The target is the crossover junction endodeoxyribonuclease RusA from Mitsuokella: MTKELFITIPVPITENHAFFYRKGMKILNKRGKEWMKNAEDSMRVAMEEQGWQTVNNEKVIVELWHYWPDKRVRDCSNSLKLLCDSIQNAGIVNNDRWLLCRQQDFSVDRENPRLEMRIRRFNNE

The starting binder is a nanobody (VHH): QVQLVESGGGLVQAGGSLRLSCAASGSSSSFYYMGWYRQAPGKQRDFLAVINLFGYTKYADSVKGRFTISRDNAKNTAYLQMNSLKVEDTAVYYCAAKDTSDDDFKYWGQGTQVTVSS

Predicted complex (target, then binder):
Amino acid sequence: MTKELFITIPVPITENHAFFYRKGMKILNKRGKEWMKNAEDSMRVAMEEQGWQTVNNEKVIVELWHYWPDKRVRDCSNSLKLLCDSIQNAGIVNNDRWLLCRQQDFSVDRENPRLEMRIRRFNNE
Amino acid sequence: QVQLVESGGGLVQAGGSLRLSCAASGSSSSFYYMGWYRQAPGKQRDFLAVINLFGYTKYADSVKGRFTISRDNAKNTAYLQMNSLKVEDTAVYYCAAKDTSDDDFKYWGQGTQVTVSS
């Protein structure tokens, strides 16, 4: 298994923009479904191409570099739950409770908005 | 301590090619950005190219199409392939590294001389 997994996915939408409420239930909307599908497809391709196998019940570091499409103010933390769910759904880990998400940097890239992720098992460094 | 060591410089005739290497040591992980700059005598240091961990690159207009930056993350090494060299490319070439997009490059090599003769 590779030691590090490198993934580029579409820049995430916030949880507030990914869900709506109906009869007291939180329901994933069309934008949320589309983002998750695209992200998970990219994750599965990266796993296959780079030789990443599902990590079970071990800490995994997820380092994040955001490239926003414009200069609007955004809060990176507002999309973490959707991201972690996608990482679990793609099979990078068996349970997203093991994910240690670490924001590294953000910037603007109008031509290629994206989220870059470096994923590795937690080692006692 | 973090050290960047350039190699591959030398004397080459105009129209020729050279490949520079920059090996990074003293760091437990690869730098997010590695880049190349050059400085001719009496001139300021000029940006040439930068590459991130994910292979995204940017080039100065003056070298676009002639120079190619690449990296090998497992070796913690960056490369600059320089083709169609011109006398104007004569300079000391510096490798640089950083982990953030907003900061100046934090680590610098001591440079390698490239001389292009006509």

The site lies on the target's β-strands, where aromatic Phe6, Trp65 and Tyr67 are joined by charged Asp105, Arg114, Glu116 and Arg118. All three of the binder's CDR loops reach it. Residues are numbered sequentially along each chain, not by an antibody scheme. Every structure and every effect on binding described here is computed, not measured.

## Position 54

What does Phe54→Ile do in the binder's CDR2?

Predicted binding is far weaker than for the starting design, which remains the running best. Phe54 lies against the target's Phe6, Trp65, Glu116, Met117 and Arg118, whereas the variant cannot be placed reliably. A smaller, branched side chain probably cannot cover the same surface.

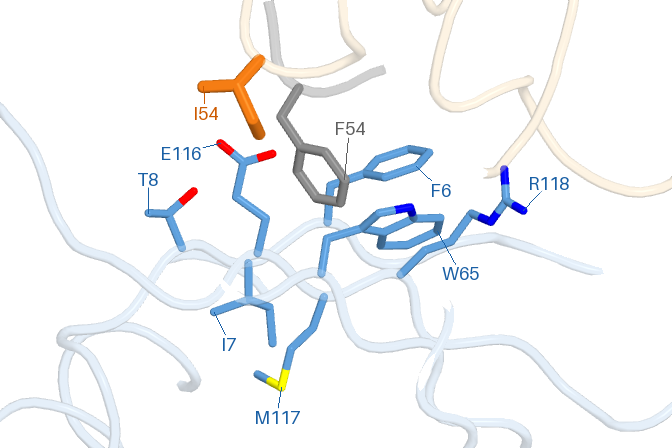
Phe54→Ile, with the old side chain in gray, the new one in orange, and target residues including Phe6, Trp65 and Arg118 in blue. Throughout, dashed lines are the polar contacts of just the one model drawn; the description keeps to bonds found in a majority of the models.

## Position 29

How does Ser29→Arg fare in CDR1?

It ranks about the same and is not kept. Serine only grazes the target's Arg118. Arginine rests against it, but brings positive charge near both Arg118 and Arg120, and binder Ser101 loses its backbone hydrogen bond to target Asp105. The gains and costs may cancel.

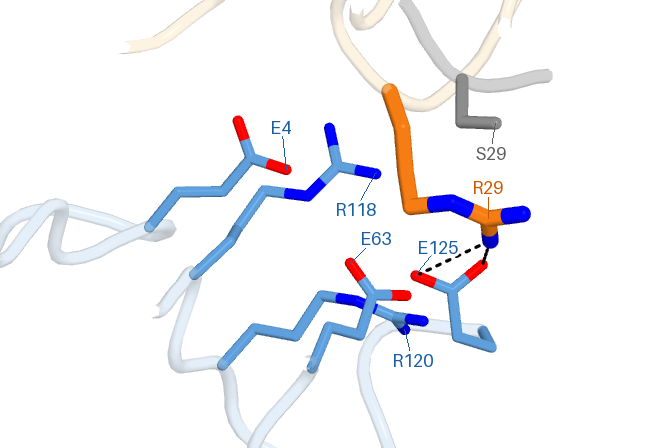
Ser29→Arg beside the target's Arg118 and Arg120.

## Position 52

What follows from Asn52→Met in CDR2?

Predicted binding is essentially unchanged, so asparagine stays. Its hydrogen bond to target Glu116 gives way to a faint contact with Tyr67, and binder Asp102 no longer sits near the like-charged target Asp105. That hydrogen bond appears dispensable.

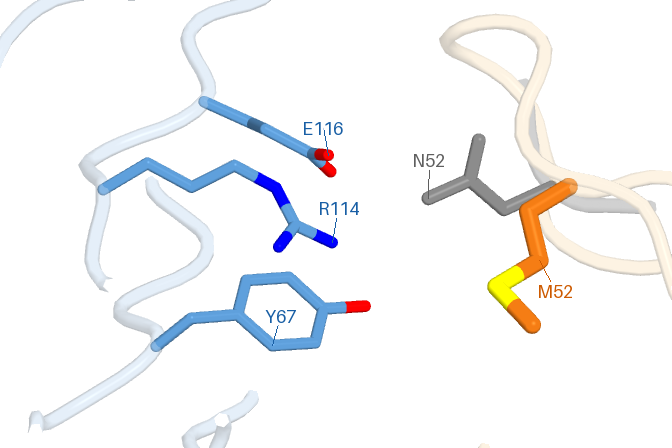
Asn52→Met with the target's Tyr67, Arg114 and Glu116.

## Lysine at 52

And what about Asn52→Lys?

This variant ranks better and becomes the running best. The contacts do not readily explain why: lysine gives up the bond to target Glu116 and sits near positive Arg114. The unfavorable pairing of binder Asp102 with target Asp105 disappears, but it also did with methionine, to no benefit.

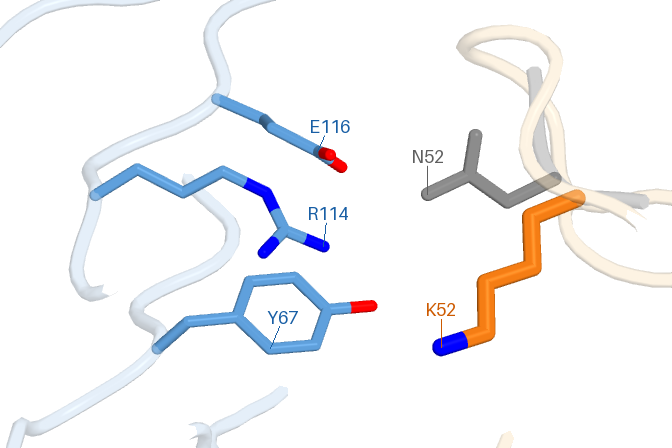
Asn52→Lys among the target's Tyr67, Arg114 and Glu116.

## Positions 29 and 53

What happens with Ser29→Ala + Leu53→Ile, in CDR1 and CDR2?

The pair ranks far worse, and neither mutation is kept. Beforehand, Ser29 just brushes target Arg118 while Leu53 nestles against Phe6, Trp65 and Arg118; afterward, no dependable binding arrangement emerges. Leucine's larger role makes its replacement the likelier cause, though this variant cannot separate the two.

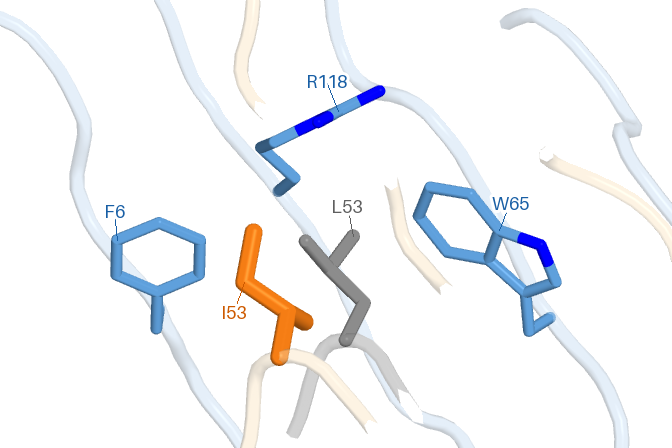
Leu53→Ile facing the target's Phe6, Trp65 and Arg118.

## Position 32

How does the binder respond to Tyr32→Met in CDR1?

Its predicted binding becomes much weaker, so tyrosine stays. Tyr32 leans on target Trp65 and hydrogen-bonds to Tyr67 and Glu116. Methionine has neither ring nor hydroxyl, which may be why the binder's placement becomes uncertain.

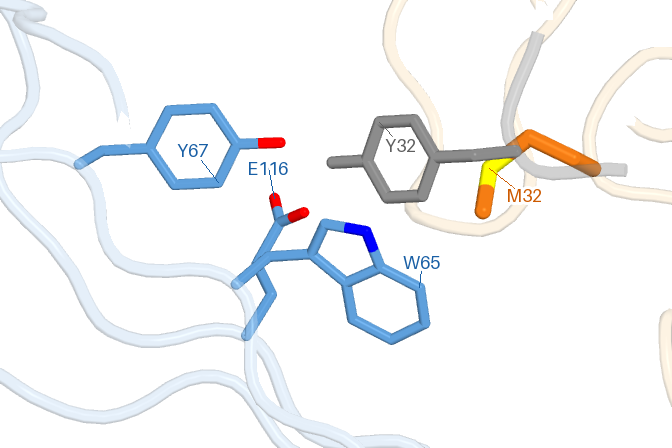
Tyr32→Met with the target's Trp65, Tyr67 and Glu116.

## Glycine at 32

Where does Tyr32→Gly rank?

It ranks far worse than the running best and is discarded. Glycine leaves no side chain to meet the target's Trp65, Tyr67 or Glu116, and no trustworthy pose is found. Extra loop flexibility may add to the loss.

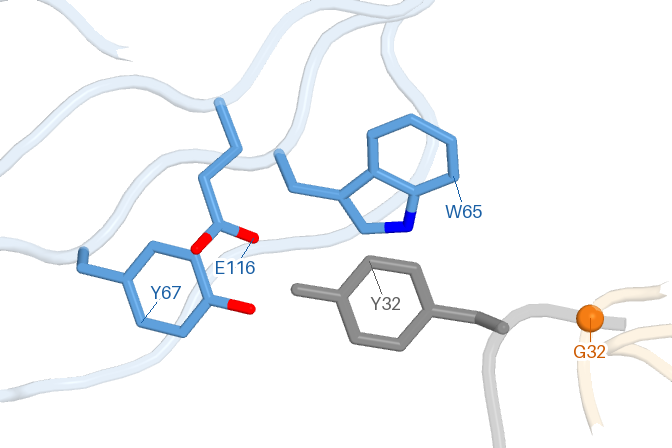
Tyr32→Gly beside the target's Trp65, Tyr67 and Glu116.

## Position 101

What is the effect of Ser101→His in CDR3?

Predicted binding is stronger, and His101 joins Lys52 in the running best. Serine hydrogen-bonds to target Asp105 through both backbone and side chain. Histidine keeps the backbone bond and lies against Asp105, Phe106 and Ser107, a broader contact that seems to outweigh the lost side-chain bond.

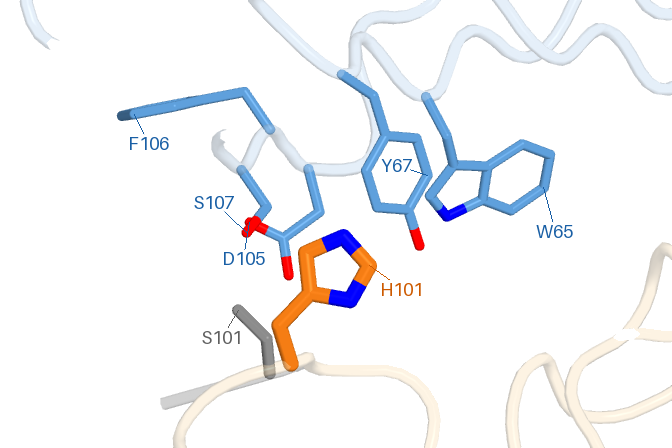
Ser101→His with the target's Asp105, Phe106 and Ser107.

## Arginine at 101

How does His101→Arg compare?

It ranks worse, so histidine is retained. Arginine preserves the backbone bond to target Asp105 but packs only against Ser107. Elsewhere, binder Lys52 loses a hydrogen bond that it makes to target Tyr67 in the running best, and binder Phe54 loses its contact with target Arg118. A long, flexible side chain may fit here less snugly than a ring.

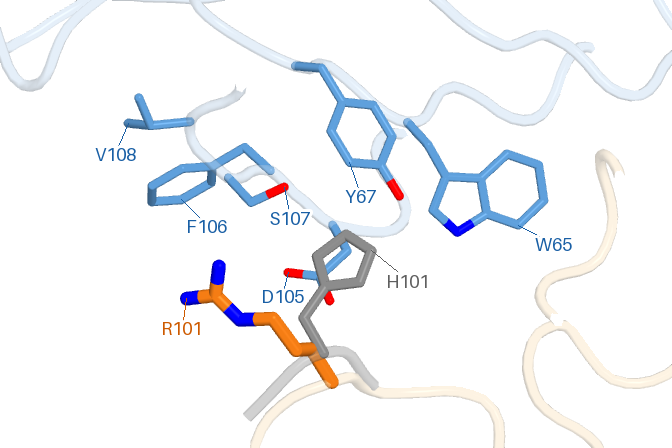
His101→Arg near the target's Asp105, Phe106 and Ser107.

## Position 53

What comes of Leu53→Val in CDR2?

Much weaker predicted binding rules it out. Of leucine's target partners, Phe6, Trp65 and Arg118, the shorter valine reaches only Phe6. Neighboring Phe54 also parts from Trp65 and Arg118, and binder Tyr56 loses a hydrogen bond to target Asn112. New contacts from binder Ser28 to target Arg120, and from Ser29 to Arg118 and Arg120, do not compensate. Leucine's reach probably helps seat the whole loop.

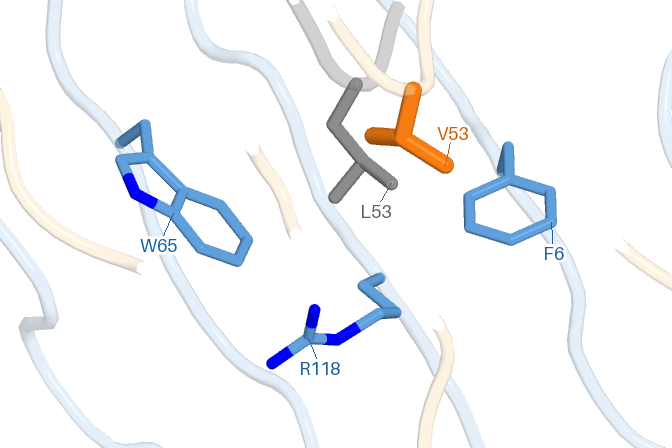
Leu53→Val opposite the target's Phe6, Trp65 and Arg118.

## Position 56

What does Tyr56→Asn mean for CDR2?

The ranking hardly moves, and the running best stands. Tyrosine hydrogen-bonds to target Asn112 and rests on Arg114, while asparagine only skims Arg114 and Glu116. Tyrosine's contacts here apparently contribute little.

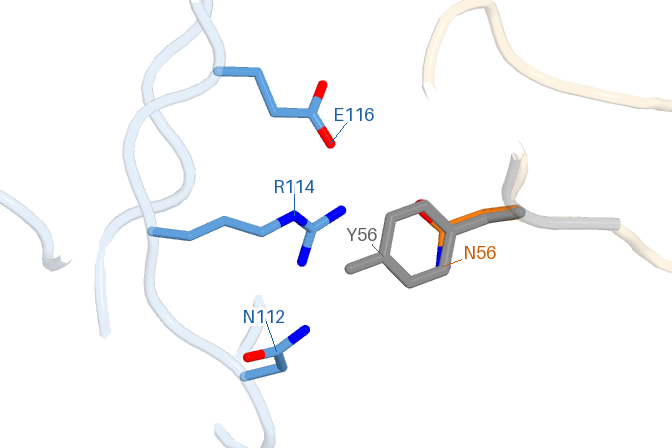
Tyr56→Asn with the target's Asn112, Arg114 and Glu116.

## Threonine at 52

How does Lys52→Thr turn out?

The variant ranks far worse, leaving lysine in place. Lysine hydrogen-bonds to target Tyr67, whereas threonine scarcely reaches Tyr67 or Glu116. Binder Leu53, Tyr56 and framework Asn73 also lose contacts with target Trp65, Asn112 and Phe6, respectively. Since asparagine and methionine rank alike at this position, length alone is an unlikely explanation; threonine's branching near the backbone may disturb the loop.

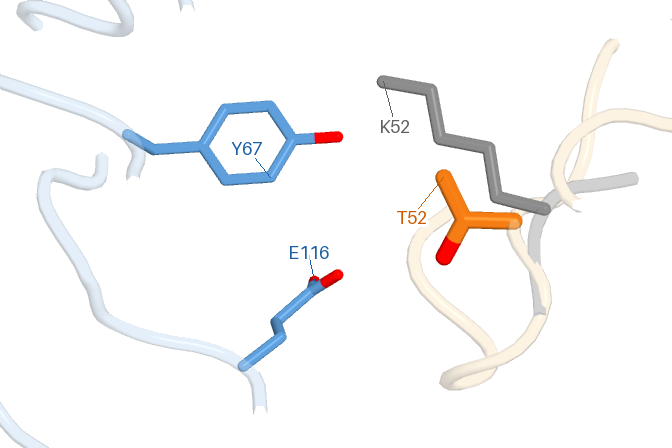
Lys52→Thr beside the target's Tyr67 and Glu116.

## Leucine at 32

What does Tyr32→Leu bring to CDR1?

Predicted binding is far weaker, and the mutation is dropped. In place of tyrosine's contacts with target Trp65, Tyr67 and Glu116, there is no reliably modelled interface. Together with methionine and glycine, this suggests that the position needs the ring, the hydroxyl or both.

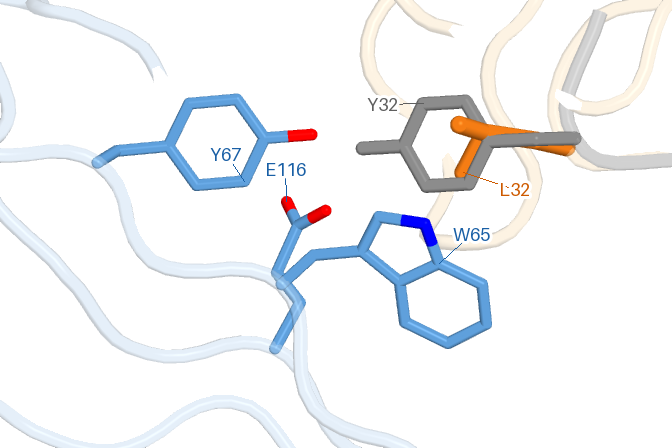
Tyr32→Leu facing the target's Trp65, Tyr67 and Glu116.

## Glycine at 101

What results from His101→Gly in CDR3?

It ranks worse, and histidine stays. The backbone bond to target Asp105 survives, but the packing against Asp105, Phe106 and Ser107 goes, as does binder Phe54's contact with target Arg118. Histidine's side chain thus seems to add something beyond the backbone bond.

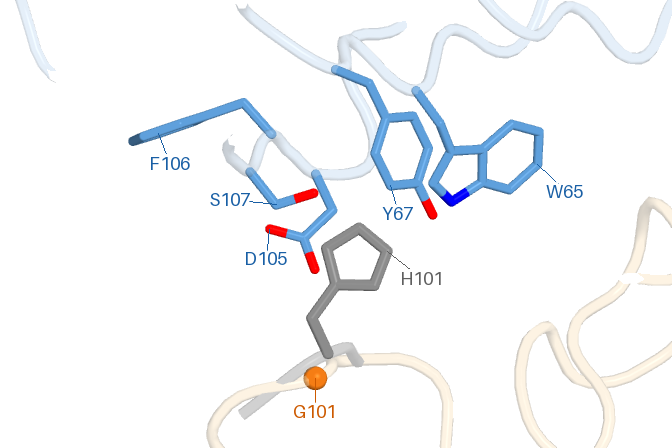
His101→Gly with the target's Asp105, Phe106 and Ser107.

## Positions 30 and 56

How does Ser30→Gly + Tyr56→Glu fare across CDR1 and CDR2?

Predicted binding is stronger, and both mutations enter the running best. Ser30's backbone hydrogen bond to target Arg118 dwindles to a slight touch with glycine. Glu56 trades tyrosine's bond to target Asn112 and its packing on Arg114 for a salt bridge with Arg114. The charge pairing is a plausible contributor, but neither mutation is tested alone.

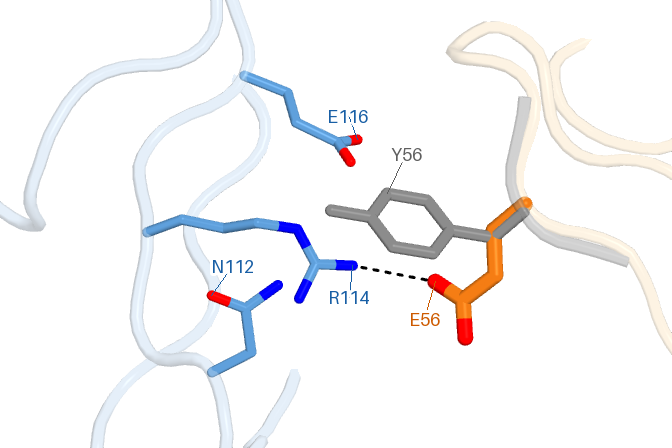
Tyr56→Glu among the target's Asn112, Arg114 and Glu116.

## What the target wants

The overall best design carries Ser30→Gly + Asn52→Lys + Tyr56→Glu + Ser101→His. It ranks far better than the start, and its interface is predicted with confidence.

Its sequence is: QVQLVESGGGLVQAGGSLRLSCAASGSSSGFYYMGWYRQAPGKQRDFLAVIKLFGETKYADSVKGRFTISRDNAKNTAYLQMNSLKVEDTAVYYCAAKDTHDDDFKYWGQGTQVTVSS

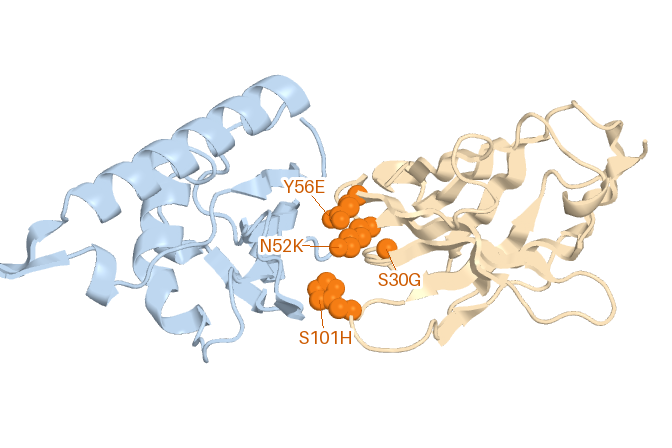
The whole final complex, with the target in pale blue, the binder in pale orange, and side chains that differ from the start as orange spheres.

The predictions favor a binder core of Tyr32, Leu53 and Phe54. Tyrosine combines packing on target Trp65 with hydrogen bonds to Tyr67 and Glu116, while leucine and phenylalanine cover Phe6, Trp65 and Arg118.

Around that core, they favor lysine at 52, which reaches target Tyr67 despite nearby Arg114, and histidine at 101, which in the final design lies against target Tyr67, Asp105, Phe106 and Ser107. Position 56 is more tolerant, and glutamate there, opposite target Arg114, is favored in combination with Gly30.

They argue against nonaromatic replacements at 32 and 54, β-branched side chains at 52 through 54, and exchanging the ring at 101 for arginine or glycine.